# A nanobody against a DUF2914 domain-containing protein

Our target is a bacterial DUF2914 domain-containing protein, or possibly one domain of it: MCEDIQGQTPQNSTTVFSIERRKAICFTSFDPVPSKTVIYHHWFHRDRPSARIKLTLKPPRWSTYSSFQLRAEDFGPWRVEITDSQGHILQVLRFSITE

Our starting binder is this nanobody: EVQLVESGGGLVQPGGSLRLSCAASGFTFSIYDMSWVRQAPGKGLEWIGRIDLRGSTNYNPSLKSLVTISRDNSKNTLYLQMNSLRAEDTATYYCARVEQYPGGDPDNNGYGMDYWGQGTTVTVSS

Predicted starting complex, target first:
Amino acid sequence: MCEDIQGQTPQNSTTVFSIERRKAICFTSFDPVPSKTVIYHHWFHRDRPSARIKLTLKPPRWSTYSSFQLRAEDFGPWRVEITDSQGHILQVLRFSITE
Amino acid sequence: EVQLVESGGGLVQPGGSLRLSCAASGFTFSIYDMSWVRQAPGKGLEWIGRIDLRGSTNYNPSLKSLVTISRDNSKNTLYLQMNSLRAEDTATYYCARVEQYPGGDPDNNGYGMDYWGQGTTVTVSS
Repeated sequence: MCEDIQGQTPQNSTTVFSIERRKAICFTSFDPVPSKTVIYHHWFHRDRPSARIKLTLKPPRWSTYSSFQLRAEDFGPWRVEITDSQGHILQVLRFSITE
Repeated sequence: EVQLVESGGGLVQPGGSLRLSCAASGFTFSIYDMSWVRQAPGKGLEWIGRIDLRGSTNYNPSLKSLVTISRDNSKNTLYLQMNSLRAEDTATYYCARVEQYPGGDPDNNGYGMDYWGQGTTVTVSS
């Protein structure tokens, strides 16, 4: 339990990315989460928006993931931007998918 | 009441193996995705992996060679098999249920972990 909440945005994020069996998963964990709020995983393929995944975080701490099924045309460079509800970038992950 | 109770933790030597169990009650276990997460002393949460209701898994790439998640729906039990354990694998290991109704918001596409067990502690030491 977080006793010293310093702000209104979620903090201390941990991010893990996994691709197996053509399913991509972006796990994120936030502690603390001072109040119910929303974050986004913005997936980009070749710098073009591919998906925008909304994730609700609940106090006092919250772990969540987004996933999607990869298709044959999804090879090449990707990035995931993790943002708060106002669009501020909290973290950027970059990866590339090869055949 | 939803309950998740981990067991099987303890002291193990480096290189050893351990199987953790998570006994589930108070909900229909067979229709929920499940996850394992760990926390080393003084560190943040580290996702180990997840298993869907049909048994398909995804793992944290840094742990994939060390762990296997399985489930037995007839026993309402989730398992984590760990092999080749090292001192850095010392942690409290939690099982967590993945929510079916993400956030209650029809536009929400991410899944949170709504119920957690109390954890079981694994210590890897010679």

The site consists mostly of beta strands. The nanobody's framework and its second binding loop, CDR2, rest against target Val16, Ser18, Ile25 and Phe27, while its long third loop, CDR3, hydrogen-bonds along target Ser63 to Tyr65. Numbering is sequential along each chain and follows no antibody scheme.

Every structure and outcome here is computed, so treat each as a plausible estimate that has not been measured. Each round edits the best design so far.

## CDR3 along the target strand

We begin with p.Asn109Trp + p.Tyr111His, and the design ranks lower. Originally, binder Asn109 only grazes target Ile53, while binder Tyr111 uses its backbone to hydrogen-bond with target Thr64 and Tyr65. The variant cannot be placed reliably on the target, so we have no new contacts to read, and either edit could be responsible.

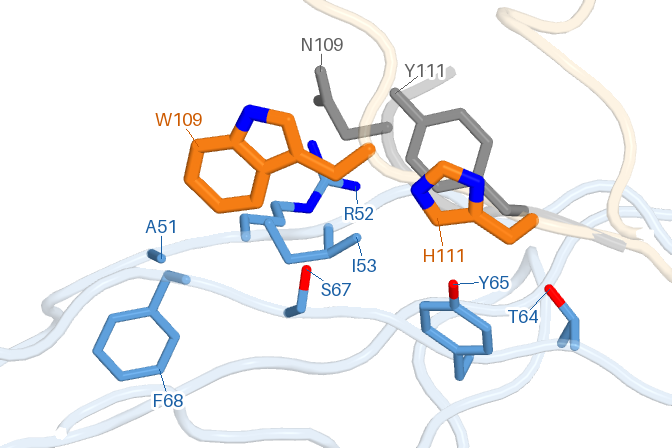
Edits p.Asn109Trp + p.Tyr111His are laid onto the earlier pose, with old side chains gray, new ones orange and target residues, including Ile53, Thr64 and Tyr65, blue. The close-ups each come from a single predicted structure, whose polar contacts are dashed; the discussion ignores those that don't recur across predictions.

Round two, p.Asn109Trp + p.Tyr111Asp, is also a predicted loss. This time a short, charged side chain replaces the tyrosine beside target Thr64 and Tyr65, and no dependable pose emerges. Aspartate generally favors strands less than tyrosine does, which might disturb the backbone pairing, but the tryptophan is common to both rounds.

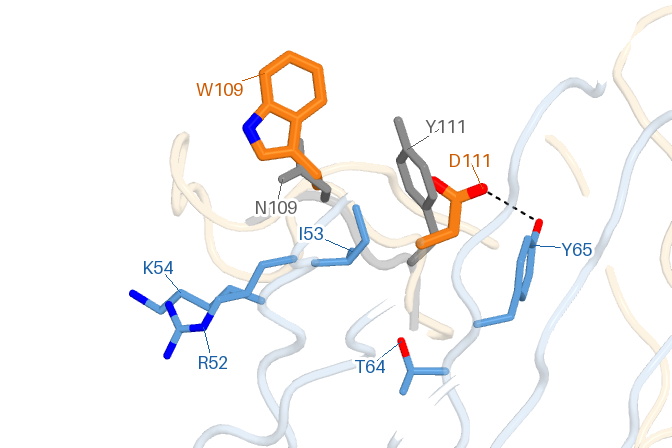
Edits p.Asn109Trp + p.Tyr111Asp appear with target Ile53, Thr64 and Tyr65.

With p.Met113His in round three, the modelled interface deteriorates. Binder Met113 lies against target Phe27, Ser63 and Tyr65, and pairs its backbone with that of Ser63. The histidine's placement is uncertain. Plausibly, a flexible, nonpolar chain fits against those aromatic rings in a way that a polar ring cannot.

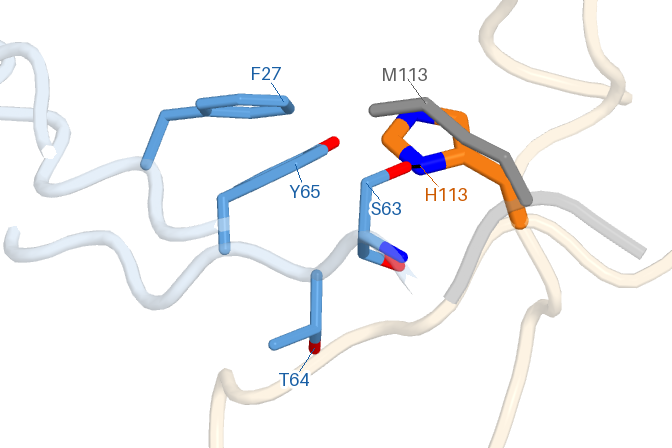
Edit p.Met113His is shown with target Phe27, Ser63 and Tyr65.

Round four brings p.Tyr111Asn + p.Gly112Leu, which ranks lower. Binder Gly112 skims target Trp62, Ser63 and Thr64, sitting between two residues whose backbones bond to that strand. A leucine might crowd this stretch, although we lack a trustworthy pose and cannot separate its effect from the tyrosine's removal.

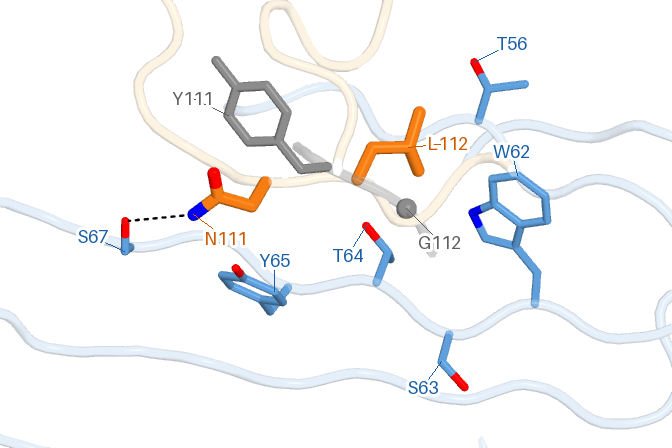
Edits p.Tyr111Asn + p.Gly112Leu are drawn with target Trp62 through Tyr65.

## CDR1, CDR2 and nearby CDR3 positions

In round five, p.Arg50Trp is predicted to bind more weakly. Binder Arg50, in CDR2, touches target Ile25 and Tyr65 but also sits near the positive charge of target Lys23. Tryptophan removes that potential repulsion, yet leaves no convincing pose. Perhaps the slender arginine fits here better than a broad, rigid ring.

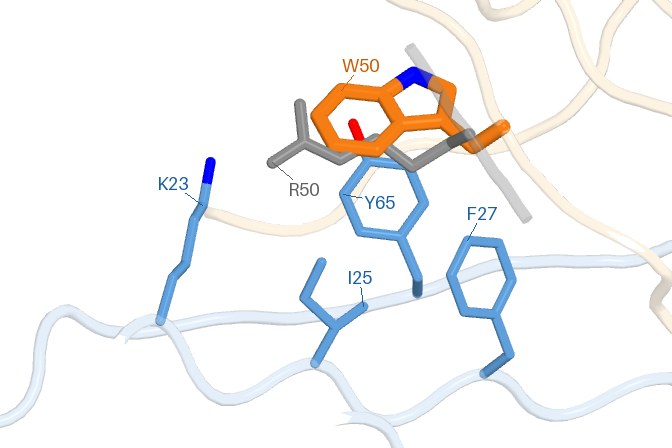
Edit p.Arg50Trp appears with target Lys23, Ile25 and Tyr65.

Round six combines p.Asp33Glu + p.Tyr111Asp, for a predicted loss. Binder Asp33, in CDR1, only brushes target Tyr65, and glutamate keeps its charge while adding length. The other edit again takes the aromatic ring from the strand-pairing segment. With the complex unresolved, we cannot divide the blame.

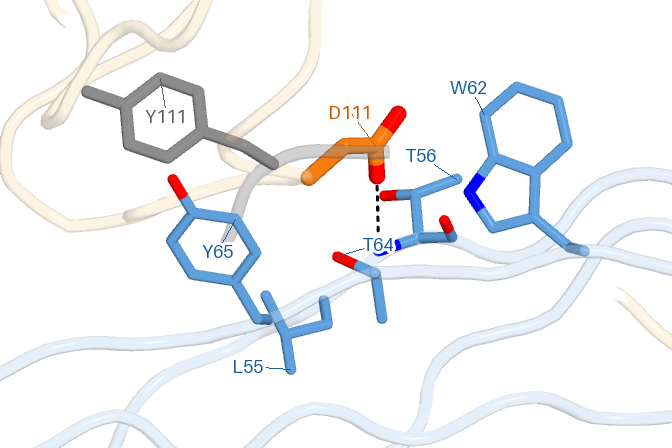
Edit p.Tyr111Asp is shown with target Trp62, Thr64 and Tyr65.

Next, in round seven, p.Asn58Val ranks lower. Binder Asn58, in CDR2, rests on target Ile25, so a nonpolar replacement seems chemically reasonable. But the valine variant has no reliable placement, and the contacts do not tell us why. Its short, beta-branched shape is one possible reason.

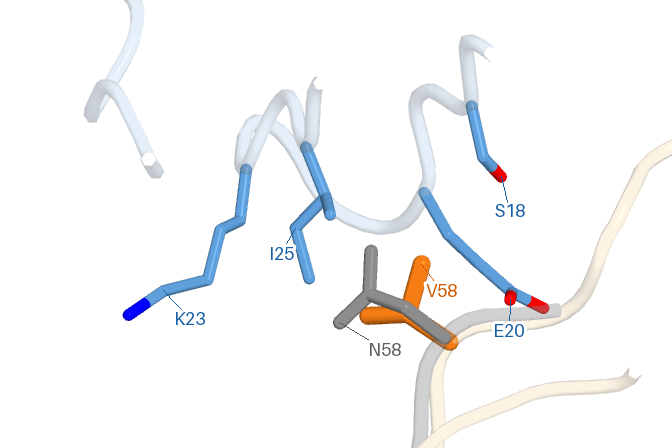
Edit p.Asn58Val is drawn with target Ser18, Lys23 and Ile25.

Under p.Asp33Trp + p.Arg50Gln in round eight, the modelled interface deteriorates. These edits add bulk near target Tyr65 and shorten the side chain that reaches target Ile25 and Tyr65. No new contacts can be trusted. Once again, removing the charge beside target Lys23 is not enough to help.

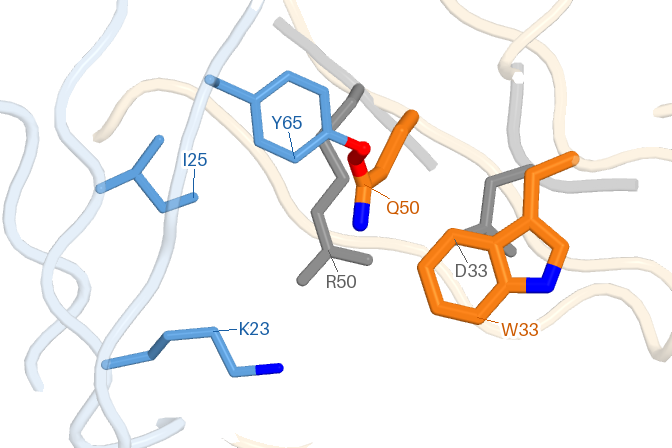
Edits p.Asp33Trp + p.Arg50Gln appear with target Lys23, Ile25 and Tyr65.

Round nine is p.Gly112Asn alone, and it probably ranks lower. The glycine makes only glancing contact with target Trp62 through Thr64, and the asparagine's position is unclear. We can tentatively infer that this stretch of CDR3 benefits from glycine's small size or backbone freedom.

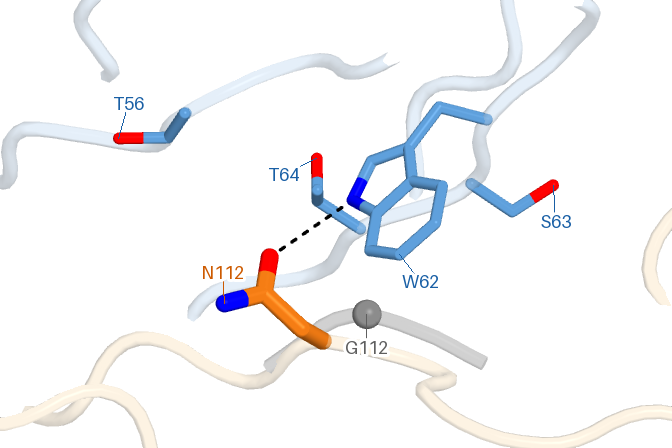
Edit p.Gly112Asn is shown with target Trp62, Ser63 and Thr64.

For round ten, p.Asp33Pro gives a predicted loss. The aspartate's faint contact with target Tyr65 hardly explains this, and the variant offers no credible pose. Proline restricts the backbone and lacks an amide hydrogen, so the cost may lie within the nanobody itself. The starting sequence remains the best design so far.

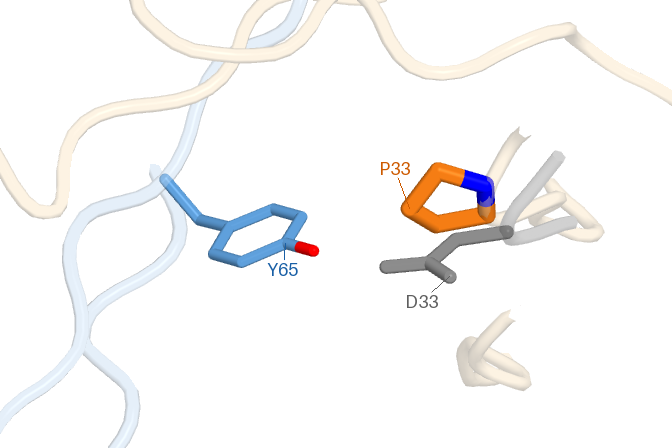
Edit p.Asp33Pro is drawn with target Tyr65.

Round eleven pairs p.Asn58Leu + p.Pro106Gly, and the design is predicted to bind far more tightly. Where binder Asn58 meets target Ile25, Leu58 also reaches target Ser18 and Arg21. Leucine extends farther than valine, which may let it cover both the isoleucine and the nonpolar stem of the arginine. Binder position 106, in CDR3, has no consistent target contact before or after, though glycine could let the loop settle differently.

Elsewhere, binder Leu45 gains a backbone hydrogen bond to target Asn12, binder Ser56 bonds to target Arg21, and binder Pro61 meets target Val16. Binder Trp47 leaves target Ser18, while binder Arg50 no longer touches target Ile25 or sits close to target Lys23. Neither edit can take sole credit, and we carry both forward.

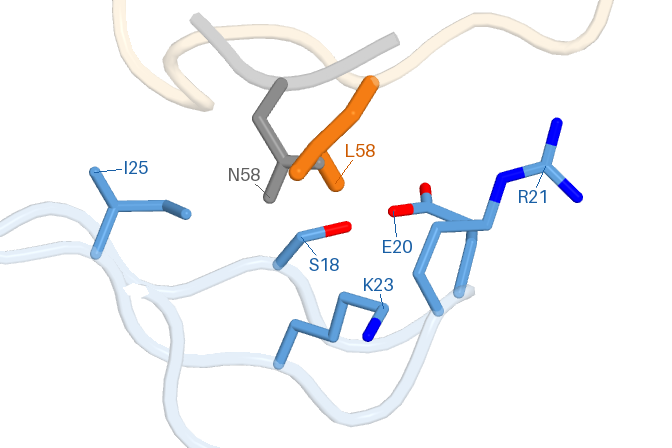
Edit p.Asn58Leu appears with target Ser18, Arg21 and Ile25.

## CDR3 from base to tip, and the CDR2 patch

In round twelve, p.Val98Met ranks far lower. Binder Val98, at the base of CDR3, sits against target Tyr65, whereas the methionine variant cannot be positioned with confidence. Both side chains are nonpolar, so the likely issue is shape: this spot may have room only for something compact.

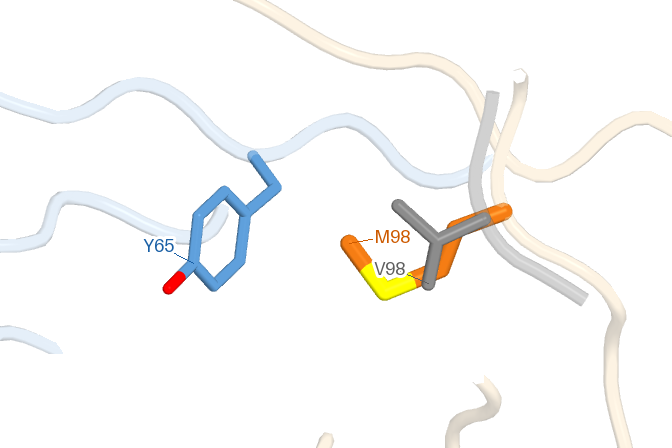
Edit p.Val98Met is shown with target Tyr65.

Round thirteen, p.Asn109Tyr, yields a predicted gain. By now binder Asn109 pairs its backbone with that of target Ser67, and tyrosine keeps the same bond. The differences appear around it. Binder Asp105 gains contact with target Ala51 and a hydrogen bond to the backbone of target Arg52, and the backbone of binder Tyr111 regains its bond to target Thr64.

In exchange, binder Tyr101 loses contact with target Thr64, and binder Asp107 gives up its backbone bond with target Gln69 and its salt bridge with target Arg71. The tyrosine may therefore act by reshaping the loop, perhaps through its preference for an extended backbone. This edit joins the best design so far.

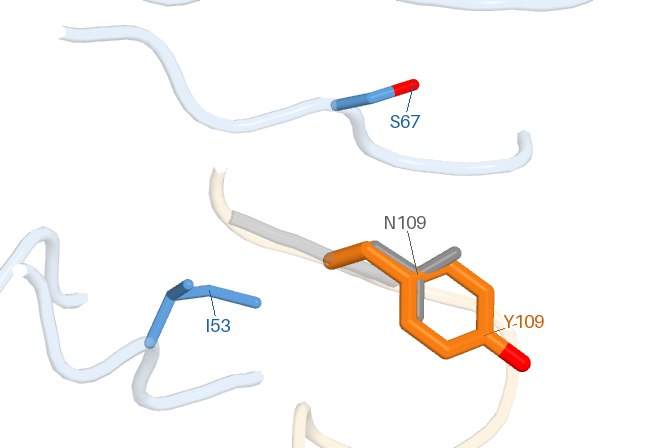
Edit p.Asn109Tyr is drawn with target Ile53 and Ser67.

With p.Tyr101Ile + p.Tyr109Thr in round fourteen, the modelled interface deteriorates sharply. Binder Tyr101 lies on target Leu55 and Thr56, and hydrogen-bonds to the Thr56 backbone and to target Trp62. Isoleucine, with neither ring nor hydroxyl, keeps only the Leu55 contact. Binder Thr109 preserves the backbone bond with target Ser67, but binder Asp105 loses its hold on target Ala51 and Arg52. The missing Tyr101 bonds are a tempting explanation, though both edits may contribute.

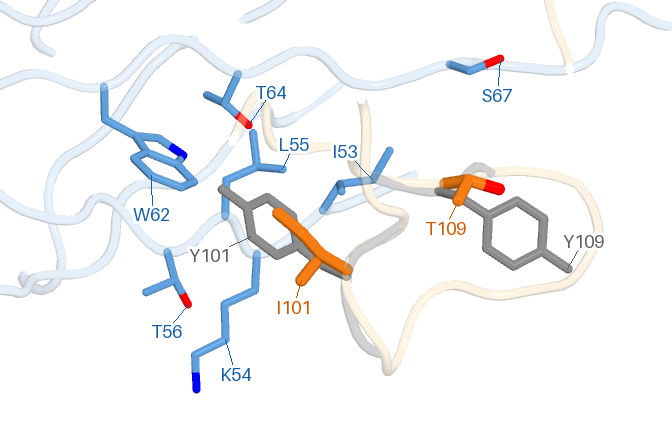
Edits p.Tyr101Ile + p.Tyr109Thr appear with target Leu55, Thr56, Trp62 and Ser67.

Round fifteen makes p.Met113Thr, a large predicted loss. The methionine spans target Phe27 and Tyr65 while its backbone pairs with target Ser63. Threonine, like histidine earlier, leaves no dependable pose. Together, these single edits suggest that this aromatic patch favors a long, nonpolar partner.

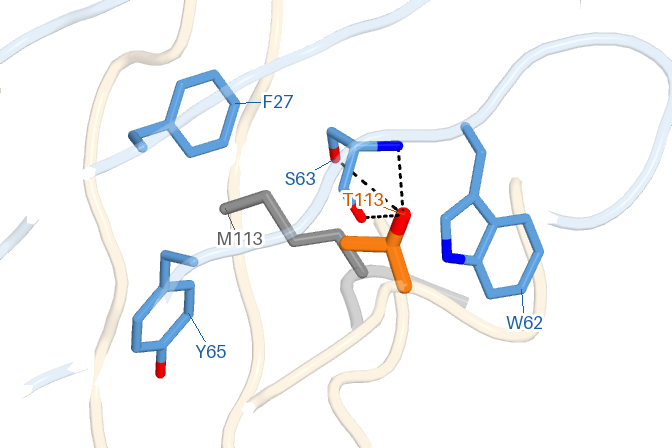
Edit p.Met113Thr is shown with target Phe27, Ser63 and Tyr65.

In round sixteen, p.Leu58Phe + p.Gly112Met is predicted to bind far more weakly. Binder Leu58 currently nestles among target Ser18, Arg21, Lys23 and Ile25, where a phenyl ring may be too bulky. Methionine could equally crowd the glycine's place beside target Trp62 through Thr64. The variant's pose is too uncertain to distinguish these possibilities.

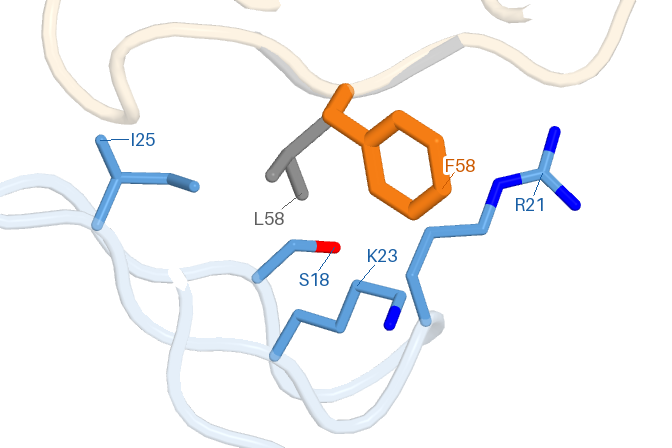
Edit p.Leu58Phe is laid onto the earlier pose, with target Ser18, Arg21, Lys23 and Ile25.

Round seventeen, p.Asp105Val, leaves the ranking essentially unchanged. Valine keeps the contact with target Ala51 but cannot make aspartate's hydrogen bond to the target Arg52 backbone. Binder Tyr101 regains contact with target Thr64, while binder Tyr111 loses its bond to that residue and binder Asn108 leaves target Ala51. The aspartate's bond thus seems dispensable, or its loss is offset. We keep Asp105.

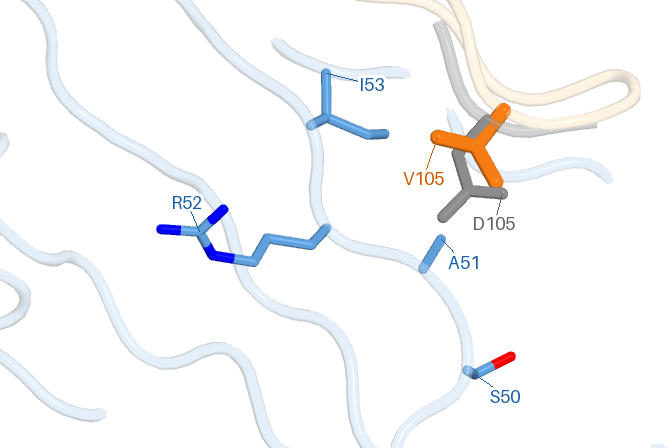
Edit p.Asp105Val is drawn with target Ala51 and Arg52.

Then p.Asp105Arg + p.Tyr111Asp, in round eighteen, ranks much lower. The first edit reverses a charge and adds length beside target Ala51 and Arg52. The second removes a tyrosine that now rests on target Tyr65 and Ser67, in addition to making its backbone bonds. No reliable complex results, and either change could account for that.

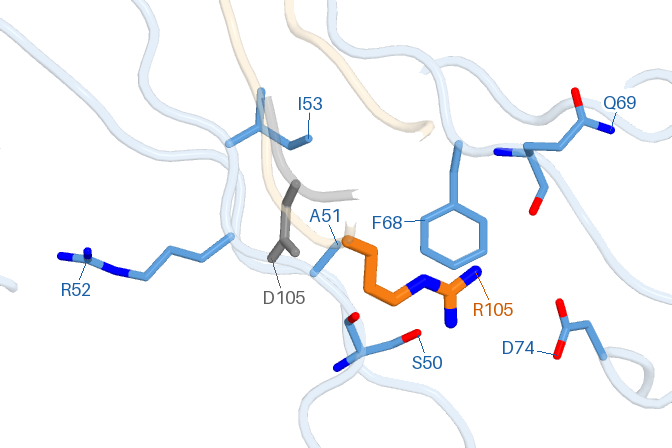
Edit p.Asp105Arg is laid onto the earlier pose, with target Ala51, Arg52 and Gln69.

Round nineteen, p.Asn108Val + p.Tyr111Ile, produces a large predicted loss. Binder Asn108 touches target Ala51 and Phe68 and hydrogen-bonds to the backbone of target Gln69, which valine's side chain cannot do. Isoleucine suits strands but has no ring to offer target Tyr65. The variant's contacts remain unknown, so both explanations stay open.

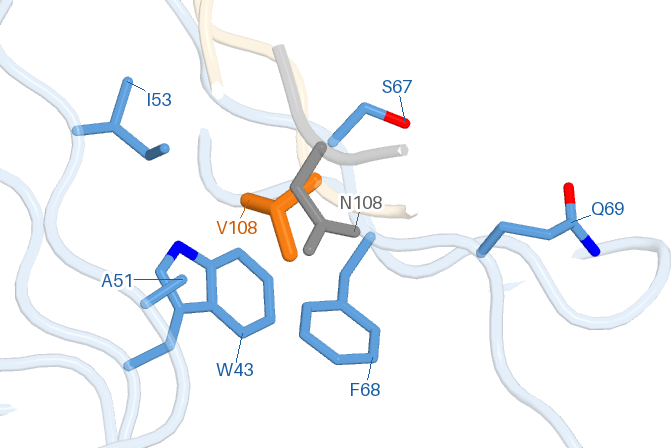
Edit p.Asn108Val appears with target Ala51, Phe68 and Gln69.

## The whole interface

The best design overall carries p.Asn58Leu + p.Pro106Gly + p.Asn109Tyr. It ranks far higher than the start, and its interface is confidently predicted.

Here is its sequence: EVQLVESGGGLVQPGGSLRLSCAASGFTFSIYDMSWVRQAPGKGLEWIGRIDLRGSTLYNPSLKSLVTISRDNSKNTLYLQMNSLRAEDTATYYCARVEQYPGGDGDNYGYGMDYWGQGTTVTVSS

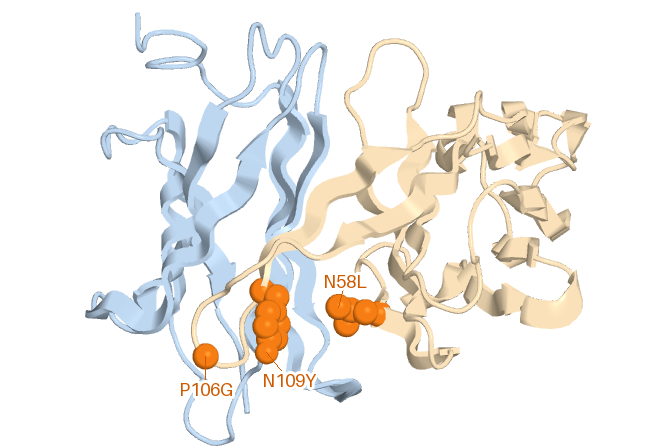
The whole complex shows the target in pale blue and the binder in pale orange, with side chains that differ from the start as orange spheres.

So what does this target want from a binder? The predictions favor a CDR3 that pairs backbone to backbone with its strand, with binder Tyr109, Tyr111 and Met113 opposite target Ser67, Tyr65 and Ser63. Single edits support tyrosine over asparagine at binder position 109, a flexible, nonpolar methionine at 113, a compact valine at 98 and, less certainly, glycine at 112. Binder Tyr101 and Asn108 add side-chain hydrogen bonds to the target backbone, while binder position 105 accepts aspartate or valine.

On the neighboring patch, framework Trp47 covers target Val16, Ile25 and Phe27, and framework Lys64 forms a salt bridge with target Glu20. Here the predictions favor a medium-sized nonpolar leucine at binder position 58, tested only alongside glycine at 106.

They disfavor valine at binder position 58, proline at 33, tryptophan at 50, methionine at 98, and histidine or threonine at 113. Every design that replaces binder Tyr101, Asn108 or Tyr111 also ranks lower, although always with a second edit present. The safest reading is to keep those side chains and preserve the backbone pairing beside them.